Q: What are the target and the starting design?

A: The target is N-alpha-acetyltransferase 40 from Schizosaccharomyces: MTDKTKQKWNISDEAYLEKNGLTMEFFSLMENNALKECFALVKENMQCLYENSVLRWDEGEKWREMSMDTLRYVCLYSTERHELVGFMSFEETVEADLPCLYLYELQITMKMRRKGCGSWLMKQLLRIAERRQIPYVFLTVFGKNEQALKFYRQFHFSPHATSPQSKMFRSGKVVHPDYYILYTRV

The starting design is a 65-residue minibinder: MVRFSPEARITLAEYRRRAAAQGIRLSDLRQALRYLVRDVFEQGLAYNTYRNERGQLAMEVWPRR

Predicted starting complex, target first:
């Protein structure tokens, strides 16, 4: 992975980065200052969603999760200011006996939204999986994150059987999951 | 593997304790949730998560259809 992240991207990949004034960096082992920037972006984008879920927002827990040495990071920076504009983090693992990449974060700044940045990152993740002969990508998404749900549907993600399920009680009350586990075949 | 009765409730903290008793140390919340889900799924169970009366993150499990 590390040596191959230094290889020249194909022309269409480089064109996207150049057109948008972006520099891409890959981290096999995350550097502390870059991690602080990624953490700040997760907090900005996601804190309210966590607070309104069973998980709640806990900075210590999120930092520990983001610091795991099994996570690989792809970060996008504005070339002019070297400011983080988006990133993804993922782990090679096994879910329900399926070899997969597990996408932990896919985060874009408000400034860069709707410029194809998220789609570009997702395409890179799928290319990494294909090159490594990993047949699936898994992720977790909050049910209230409607924009993320629409985005993942475009990439053919669907619920996996490990996803939490609604429960109907005898009173007729239905309790729905706060989040779903989605997957797609590469 | 932590085993469950077919209809059960468990806090994440209790799951982490039982996993540790089996030599599996889960210091990260999300990793612990993924392990718990794996154990539940492998036992043919469905689940949902909730906060119990003490504010603890917990999981309720039942037979999967």
């Amino acid at each position: 992975m590390t040596d191959k992240t230094k290889q020249k991207w194909n022309i269409s990949d480089e064109a996207y980065l150049e057109k948008n004034g972006l520099t891409m960096e890959f981290f096999s082992l995350m550097e502390n200052n870059a991690l602080k920037e990624c953490f700040a972006l997760v907090k900005e984008n996601m804190q309210c969603l966590y607070e309104n879920s069973v998980l709640r927002w806990d900075e210590g827990e999120k930092w520990r999760e983001m610091s795991m040495d099994t996570l690989r990071y792809v970060c996008l920076y504005s070339t002019e200011r070297h400011e983080l504009v988006g990133f993804m983090s993922f782990e090679e693992t096994v879910e329900a006996d399926l070899p997969c990449l597990y996408l932990y974060e896919l985060q874009i700044t408000m400034k860069m939204r709707r410029k194809g940045c998220g789609s570009w990152l997702m395409k890179q993740l799928l290319r990494i999986a294909e090159r490594r002969q990993i047949p699936y990508v898994f992720l977790t998404v909050f049910g209230k994150n409607e924009q993320a749900l629409k985005f993942y549907r475009q990439f053919h993600f669907s619920p996996h059987a490990t996803s939490p399920q609604s429960k109907m009680f005898r009173s007729g009350k239905v309790v729905h999951p706060d989040y779903y586990i989605l997957y797609t075949r590469v | 593997m932590v085993r469950f009765s077919p209809e059960a409730r468990i806090t994440l903290a209790e799951y982490r304790r039982r996993a540790a008793a089996q030599g599996i140390r889960l210091s990260d919340l999300r990793q612990a949730l993924r392990y718990l889900v794996r154990d539940v799924f492998e036992q043919g169970l469905a689940y949902n998560t909730y906060r119990n009366e003490r504010g603890q993150l917990a999981m309720e499990v039942w037979p999967r259809r």

All structures and effects on binding here come from computation, not experiment.

Q: How does the binder sit?

A: Its second helix runs from target Glu61 and Glu65, past Tyr104 and Glu95, to Thr162. Its strands meet the target loops around Val54 and Gln165.

Q: What does p.Asp28Arg/p.Ala46Thr/p.Trp62Tyr do?

A: It is expected to reduce affinity sharply. Binder Arg28 avoids the charge repulsion of Asp28 but loses its hydrogen bond to the backbone of target Glu65. Thr46 and Tyr62 contact target Gln165, while binder Tyr47 lets go of target Thr162 and Ser163. No single substitution can be blamed.

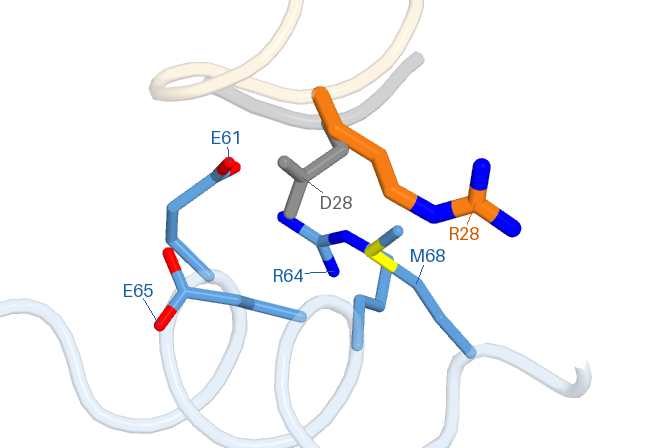
Binder p.Asp28Arg near target Glu61, Arg64, Glu65 and Met68, with the old side chain gray, the new one orange and target residues blue. Only one of the repeated predictions is pictured each time, with dashes for its possible hydrogen bonds; the text follows the consensus of the predictions, so the two can differ.

Q: And p.Ile24Val/p.Asp28Asn/p.Val37Met/p.Phe41Tyr?

A: A predicted gain makes this candidate the running best. Binder Asn28 rests against target Arg64 and Glu65, and removing a negative charge beside Glu61 and Glu65 plausibly helps. The longer Met37 reaches target Ile181, and Tyr41 adds target His160 to the contacts of Phe41. Position 24 has no lasting contact either way. The credit cannot be divided.

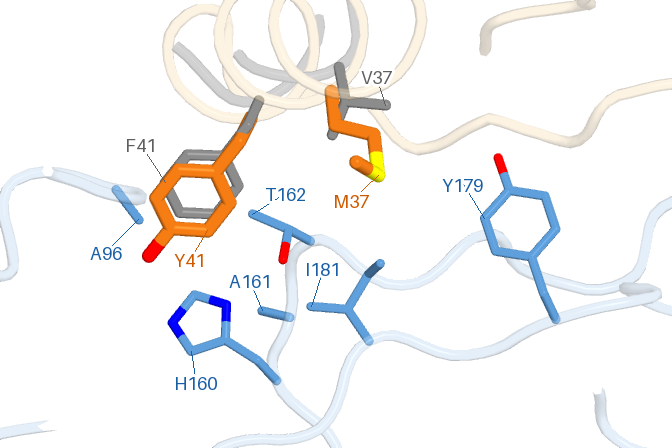
Binder p.Phe41Tyr and p.Val37Met near target Ala96, His160, Thr162 and Ile181.

Q: How does p.Asn28Val/p.Arg30Leu/p.Tyr41Val/p.Tyr47Ser fare?

A: The predicted loss is large, and the binder cannot be placed reliably. The candidate gives up the salt bridge from Arg30 to target Glu65 and both tyrosine rings beside the target's Thr162 loop, but its new contacts are unknown.

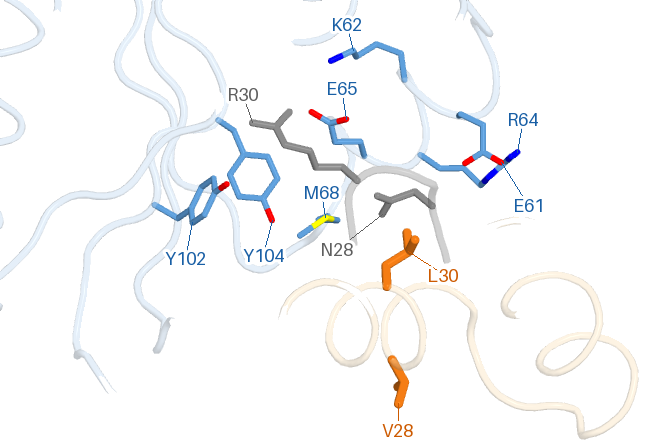
Binder p.Arg30Leu and p.Asn28Val, overlaid on the earlier pose, near target Lys62, Glu65 and Tyr104.

Q: What about p.Leu29Gln?

A: It is expected to enhance affinity and joins the running best. Binder Leu29 lies against target Leu55, whereas Gln29 hydrogen-bonds to that residue's backbone and keeps the contacts with target Glu61. An amide probably suits this spot because it can pair with exposed backbone. Binder Arg30 also gains a salt bridge to target Glu105.

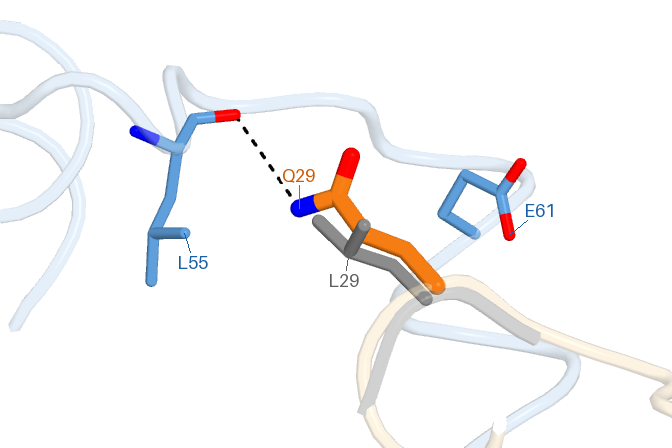
Binder p.Leu29Gln beside target Leu55 and Glu61.

Q: What follows from p.Asn28Asp/p.Tyr47Ile/p.Arg64Gln?

A: Predicted affinity falls steeply. Binder Asp28 puts negative charge back beside target Glu65. Ile47 still touches target Pro164 but lacks the hydrogen bonds that Tyr47 makes to the backbone of target Thr162 and Gln165. Either could matter, while binder Arg64 has little contact to lose.

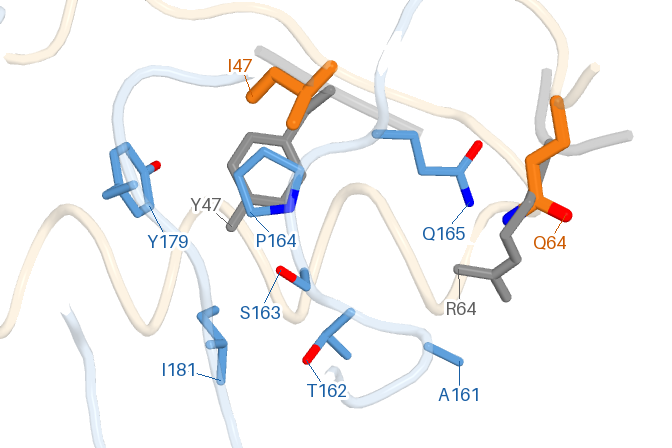
Binder p.Tyr47Ile and p.Arg64Gln near target Thr162, Pro164 and Gln165.

Q: And p.Ser27Asp/p.Ala46Asp/p.Trp62Arg?

A: This brings a large predicted loss. Binder Asp27 keeps the backbone hydrogen bond to target Arg64, but Asp46 leaves target Gln165. Arg62 replaces a ring lying against target Gln165 and Lys167 with a positive charge near that lysine, which probably repels it.

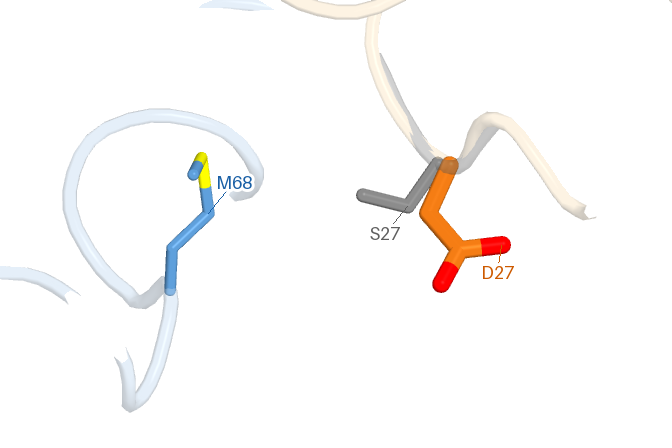
Binder p.Ser27Asp with target Met68.

Q: What happens with p.Asn28His/p.Gln29Arg/p.Met37Val/p.Tyr41Phe?

A: Predicted affinity is about unchanged, so the running best stands. Binder His28 adds contact with target Met68, Arg29 hydrogen-bonds to the backbone of target Leu55 and Arg56, and Phe41 packs as Tyr41 does. However, Val37 only grazes target Thr162, and binder Arg30 loses its link to target Glu105. Gains and losses may cancel.

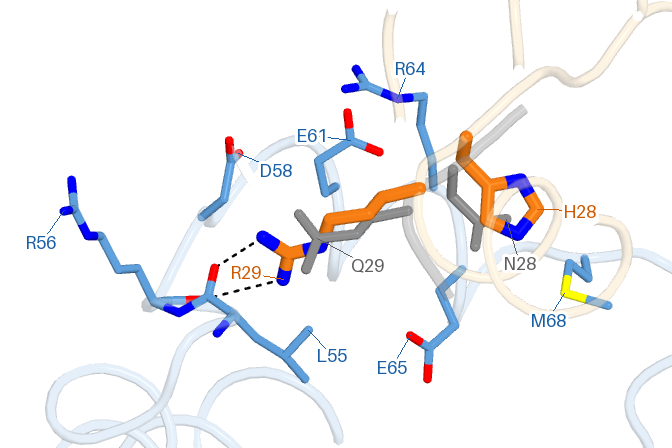
Binder p.Gln29Arg and p.Asn28His near target Leu55, Arg56, Glu65 and Met68.

Q: How about p.Gln29Trp/p.Arg34His/p.Arg51Leu/p.Arg64Gln?

A: These are expected to reduce affinity greatly. Binder Trp29 and Leu51 still touch the target's Val54–Leu55 stretch but no longer hydrogen-bond to its backbone. His34 trades salt bridges with target Glu91 and Glu95 for a hydrogen bond to Glu95, and Gln64 stays peripheral. The lost polar pairings are a likely cause.

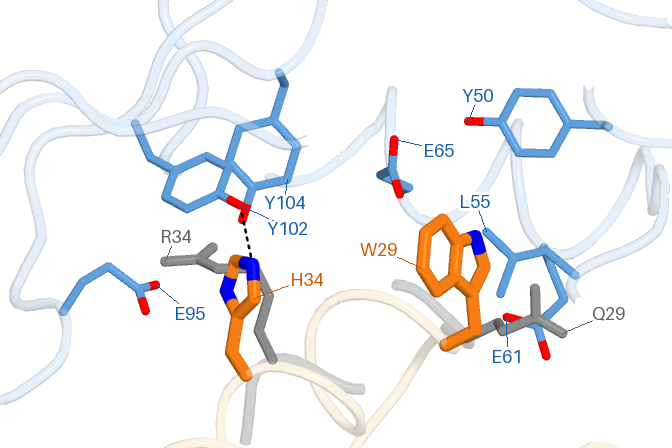
Binder p.Arg34His and p.Gln29Trp near target Leu55, Glu61, Glu95 and Tyr102.

Q: What does p.Asn28Ser/p.Arg38Ala/p.Ala46Ser do?

A: The result is a heavy predicted loss. The shorter binder Ser28 no longer reaches target Arg64, Ala38 drops the bonds to target Thr93 and Glu95, and Ser46 only brushes target Gln165. Binder Ser27 and Gln29 each lose a hydrogen bond too, so the effect spreads beyond the substituted positions.

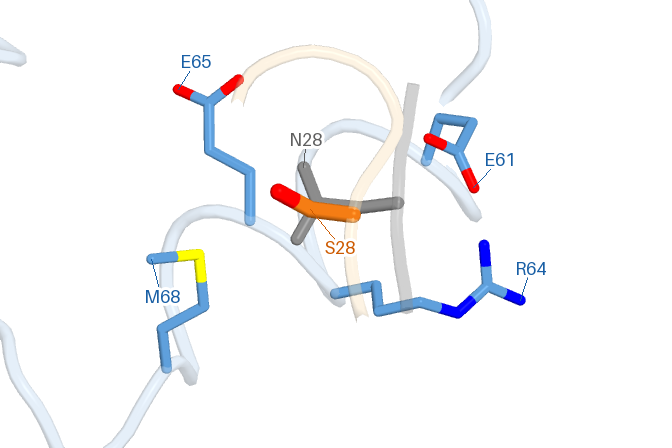
Binder p.Asn28Ser near target Glu61, Arg64, Glu65 and Met68.

Q: And p.Leu33Ala?

A: It is expected to reduce affinity markedly. Binder Leu33 hardly meets target Leu55 and Tyr179, and Ala33 actually gains contact with Tyr179, so local contacts don't explain this. The pose shifts, however, and binder Ser27 and Asn28 leave target Arg64. Leucine's bulk may support the helix or set its spacing from the target.

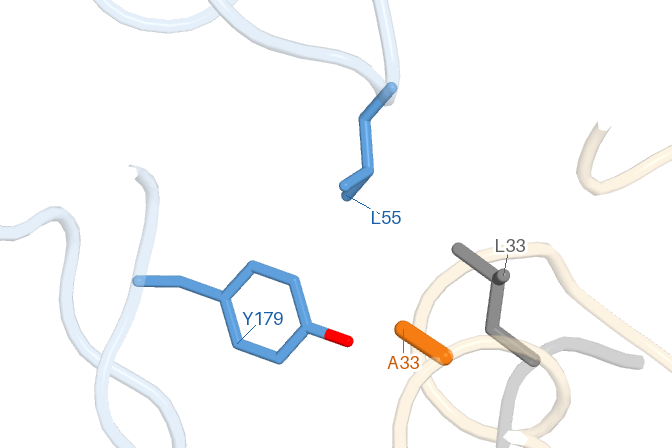
Binder p.Leu33Ala with target Leu55 and Tyr179.

Q: How does p.Ser27Met/p.Tyr41Ile/p.Tyr47Ile/p.Leu57Trp compare?

A: It shows a large predicted loss, with a shifted pose. Binder Met27 lacks the backbone bond to target Arg64, Ile41 keeps only target Thr162, and Ile47 loses the hydrogen bond to that threonine. Trp57 spreads over target Asn52 to Val54 and Asp178, evidently without compensating. Branched side chains seem to cover the Thr162 loop less well than rings.

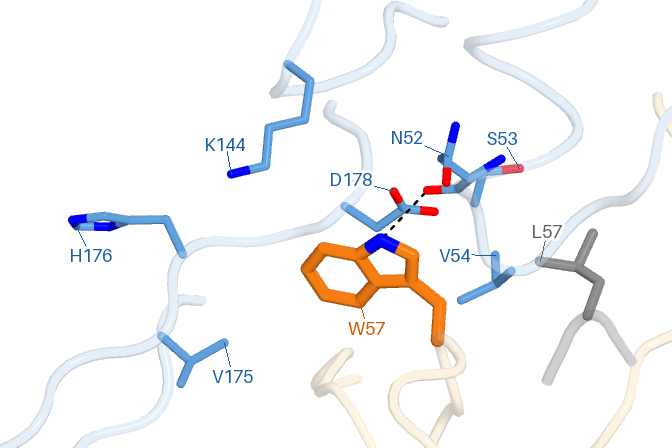
Binder p.Leu57Trp, with the old binder overlaid on the new pose, near target Asn52, Ser53, Val54 and Asp178.

Q: What about p.Trp62Asp?

A: This alone is expected to reduce affinity severely. Binder Trp62 lies against target Gln165 and Lys167, whereas Asp62 holds no lasting contact and the pose moves. A charge opposite to the lysine's is not enough, which suggests that the broad ring surface is what counts.

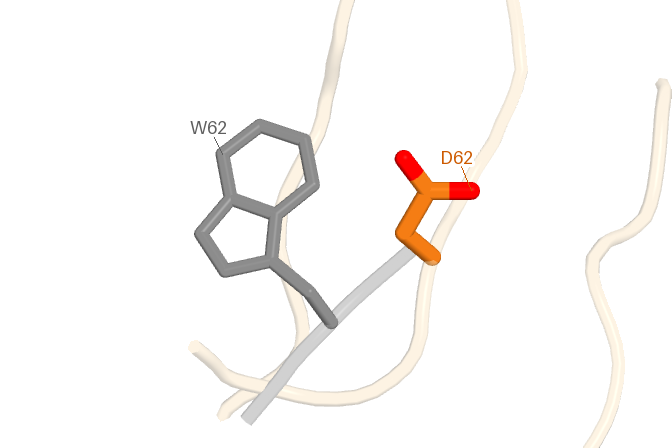
Binder p.Trp62Asp, with the old binder overlaid on the new pose and no target residue near enough to draw.

Q: And p.Arg38Ser?

A: No appreciable change in affinity is predicted, and the running best keeps Arg38. Binder Ser38 gives up a hydrogen bond to target Thr93 and a salt bridge to Glu95, perhaps cheaply because binder Arg34 also pairs with Glu95. The earlier loss involving p.Arg38Ala may therefore stem from its companion substitutions.

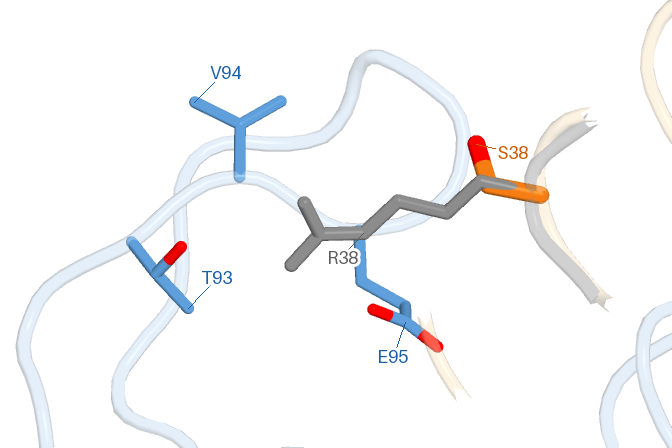
Binder p.Arg38Ser beside target Thr93, Val94 and Glu95.

Q: What comes of p.Arg30Phe/p.Ala46Phe/p.Asn48Tyr/p.Leu57Asn?

A: Predicted affinity drops far, and the pose changes. Binder Phe30 finds target Tyr102, Tyr104 and Thr140 but cannot form salt bridges with Glu65 and Glu105. Phe46 moves from target Gln165 to Lys167, Tyr48 from Pro177 to Val175, and Asn57 from Leu55 toward Ser53. Added rings do not appear to replace the lost charge pairing, though the causes are entangled.

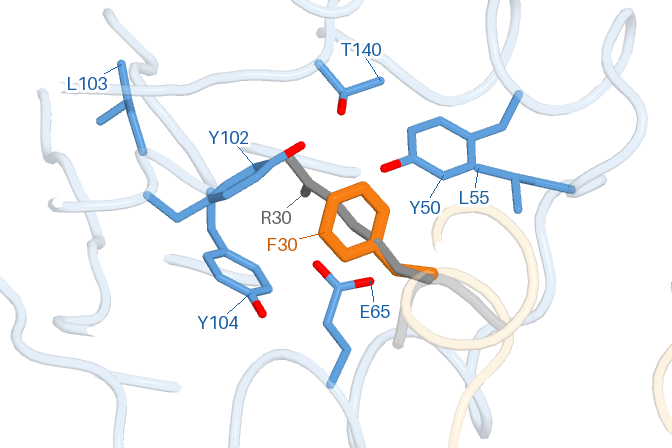
Binder p.Arg30Phe near target Glu65, Tyr102, Tyr104 and Thr140.

Q: And p.Asn28Pro/p.Arg30Gly/p.Met37Ile/p.Leu57Tyr?

A: The candidate carries a large predicted loss. Binder Pro28, Ile37 and Tyr57 add contacts with target Met68, Ile181 and Tyr179, respectively. Gly30, though, loses the salt bridges and the contact with target Tyr104, and glycine may also loosen the helix. That makes it a plausible but unproven cause.

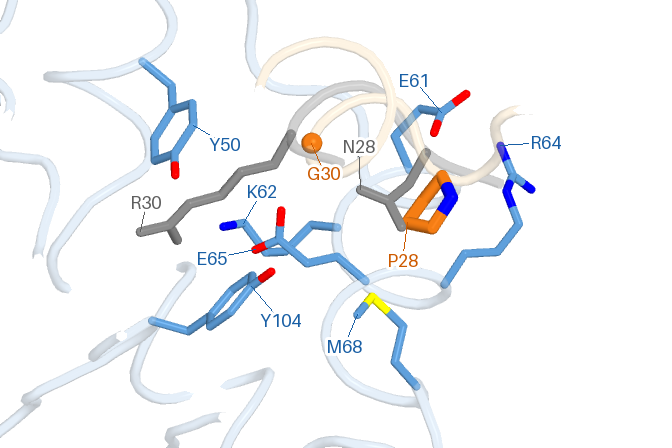
Binder p.Arg30Gly and p.Asn28Pro near target Arg64, Glu65, Met68 and Tyr104.

Q: What does p.Pro6Gly/p.Arg34Lys/p.Tyr50Phe do?

A: It is expected to enhance affinity and becomes the running best. Binder Lys34 keeps the salt bridge to target Glu95 and the packing against Tyr102 and Tyr104, but loses the bonds to Glu91 and Tyr104. Positions 6 and 50 make little or no contact, so the substituted residues' contacts don't explain the gain. Binder Glu7 newly pairs with target Lys167, perhaps because Gly6 frees its loop.

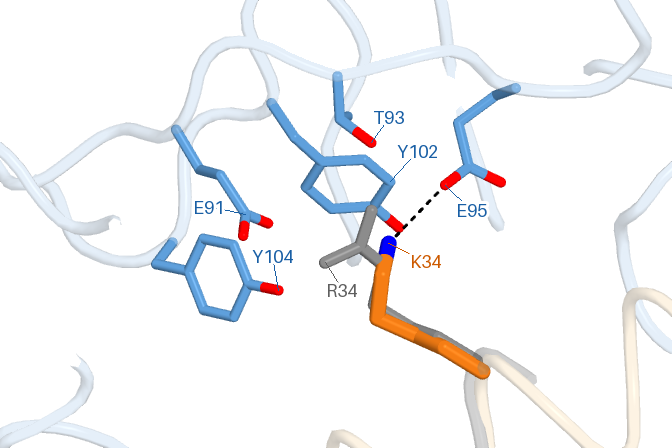
Binder p.Arg34Lys near target Glu91, Glu95, Tyr102 and Tyr104.

Q: How does p.Asn28Phe/p.Tyr41Arg/p.Asn48Lys fare?

A: A large loss is predicted, with no dependable pose. The replaced binder residues touch target Arg64 and Glu65, the Ala96–Thr162 patch and Pro177, respectively. Extra bulk or charge may fit poorly there, but no structure confirms it.

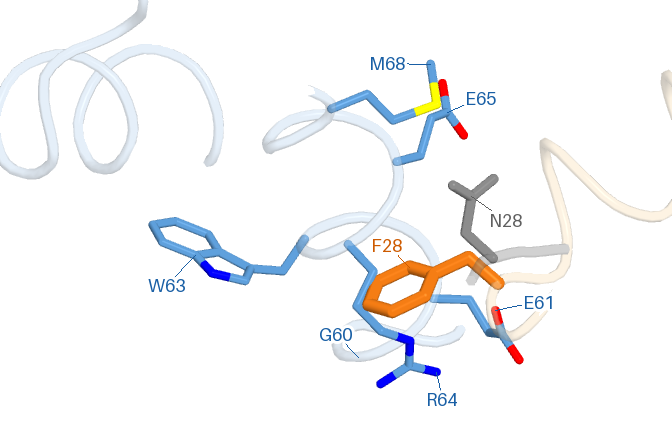
Binder p.Asn28Phe, overlaid on the earlier pose, near target Glu61, Arg64, Glu65 and Met68.

Q: Which design is best overall?

A: It combines p.Pro6Gly/p.Ile24Val/p.Asp28Asn/p.Leu29Gln/p.Arg34Lys/p.Val37Met/p.Phe41Tyr/p.Tyr50Phe, with a large predicted gain over the start and a confidently modelled interface.

Its sequence is: MVRFSGEARITLAEYRRRAAAQGVRLSNQRQALKYLMRDVYEQGLAYNTFRNERGQLAMEVWPRR

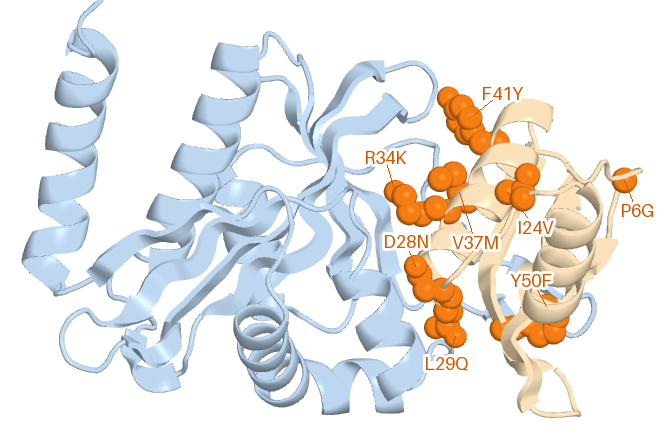
The final complex, with the target pale blue, the binder pale orange and side chains that differ from the start as orange spheres.

Q: What does this target want from a binder?

A: Single substitutions give the clearest evidence. The predictions favor binder Gln29 for hydrogen bonding to the backbone of target Leu55, Leu33 for apparent support of the pose, and Trp62 for covering target Gln165 and Lys167. Binder Arg38 is dispensable.

Combined substitutions point less firmly to Asn or His at binder position 28, Arg30 against target Glu65, and Lys or Arg at 34 against target Glu95. They also favor an aromatic ring at 41, Tyr47 along the target's Thr162–Gln165 loop, and Arg51 bonding to the backbone of target Val54 and Leu55.

The predictions argue against negative charge beside target Glu65, shrinking binder Leu33, putting a charged residue in place of Trp62, and trading hydrogen bonds or salt bridges for extra packing alone.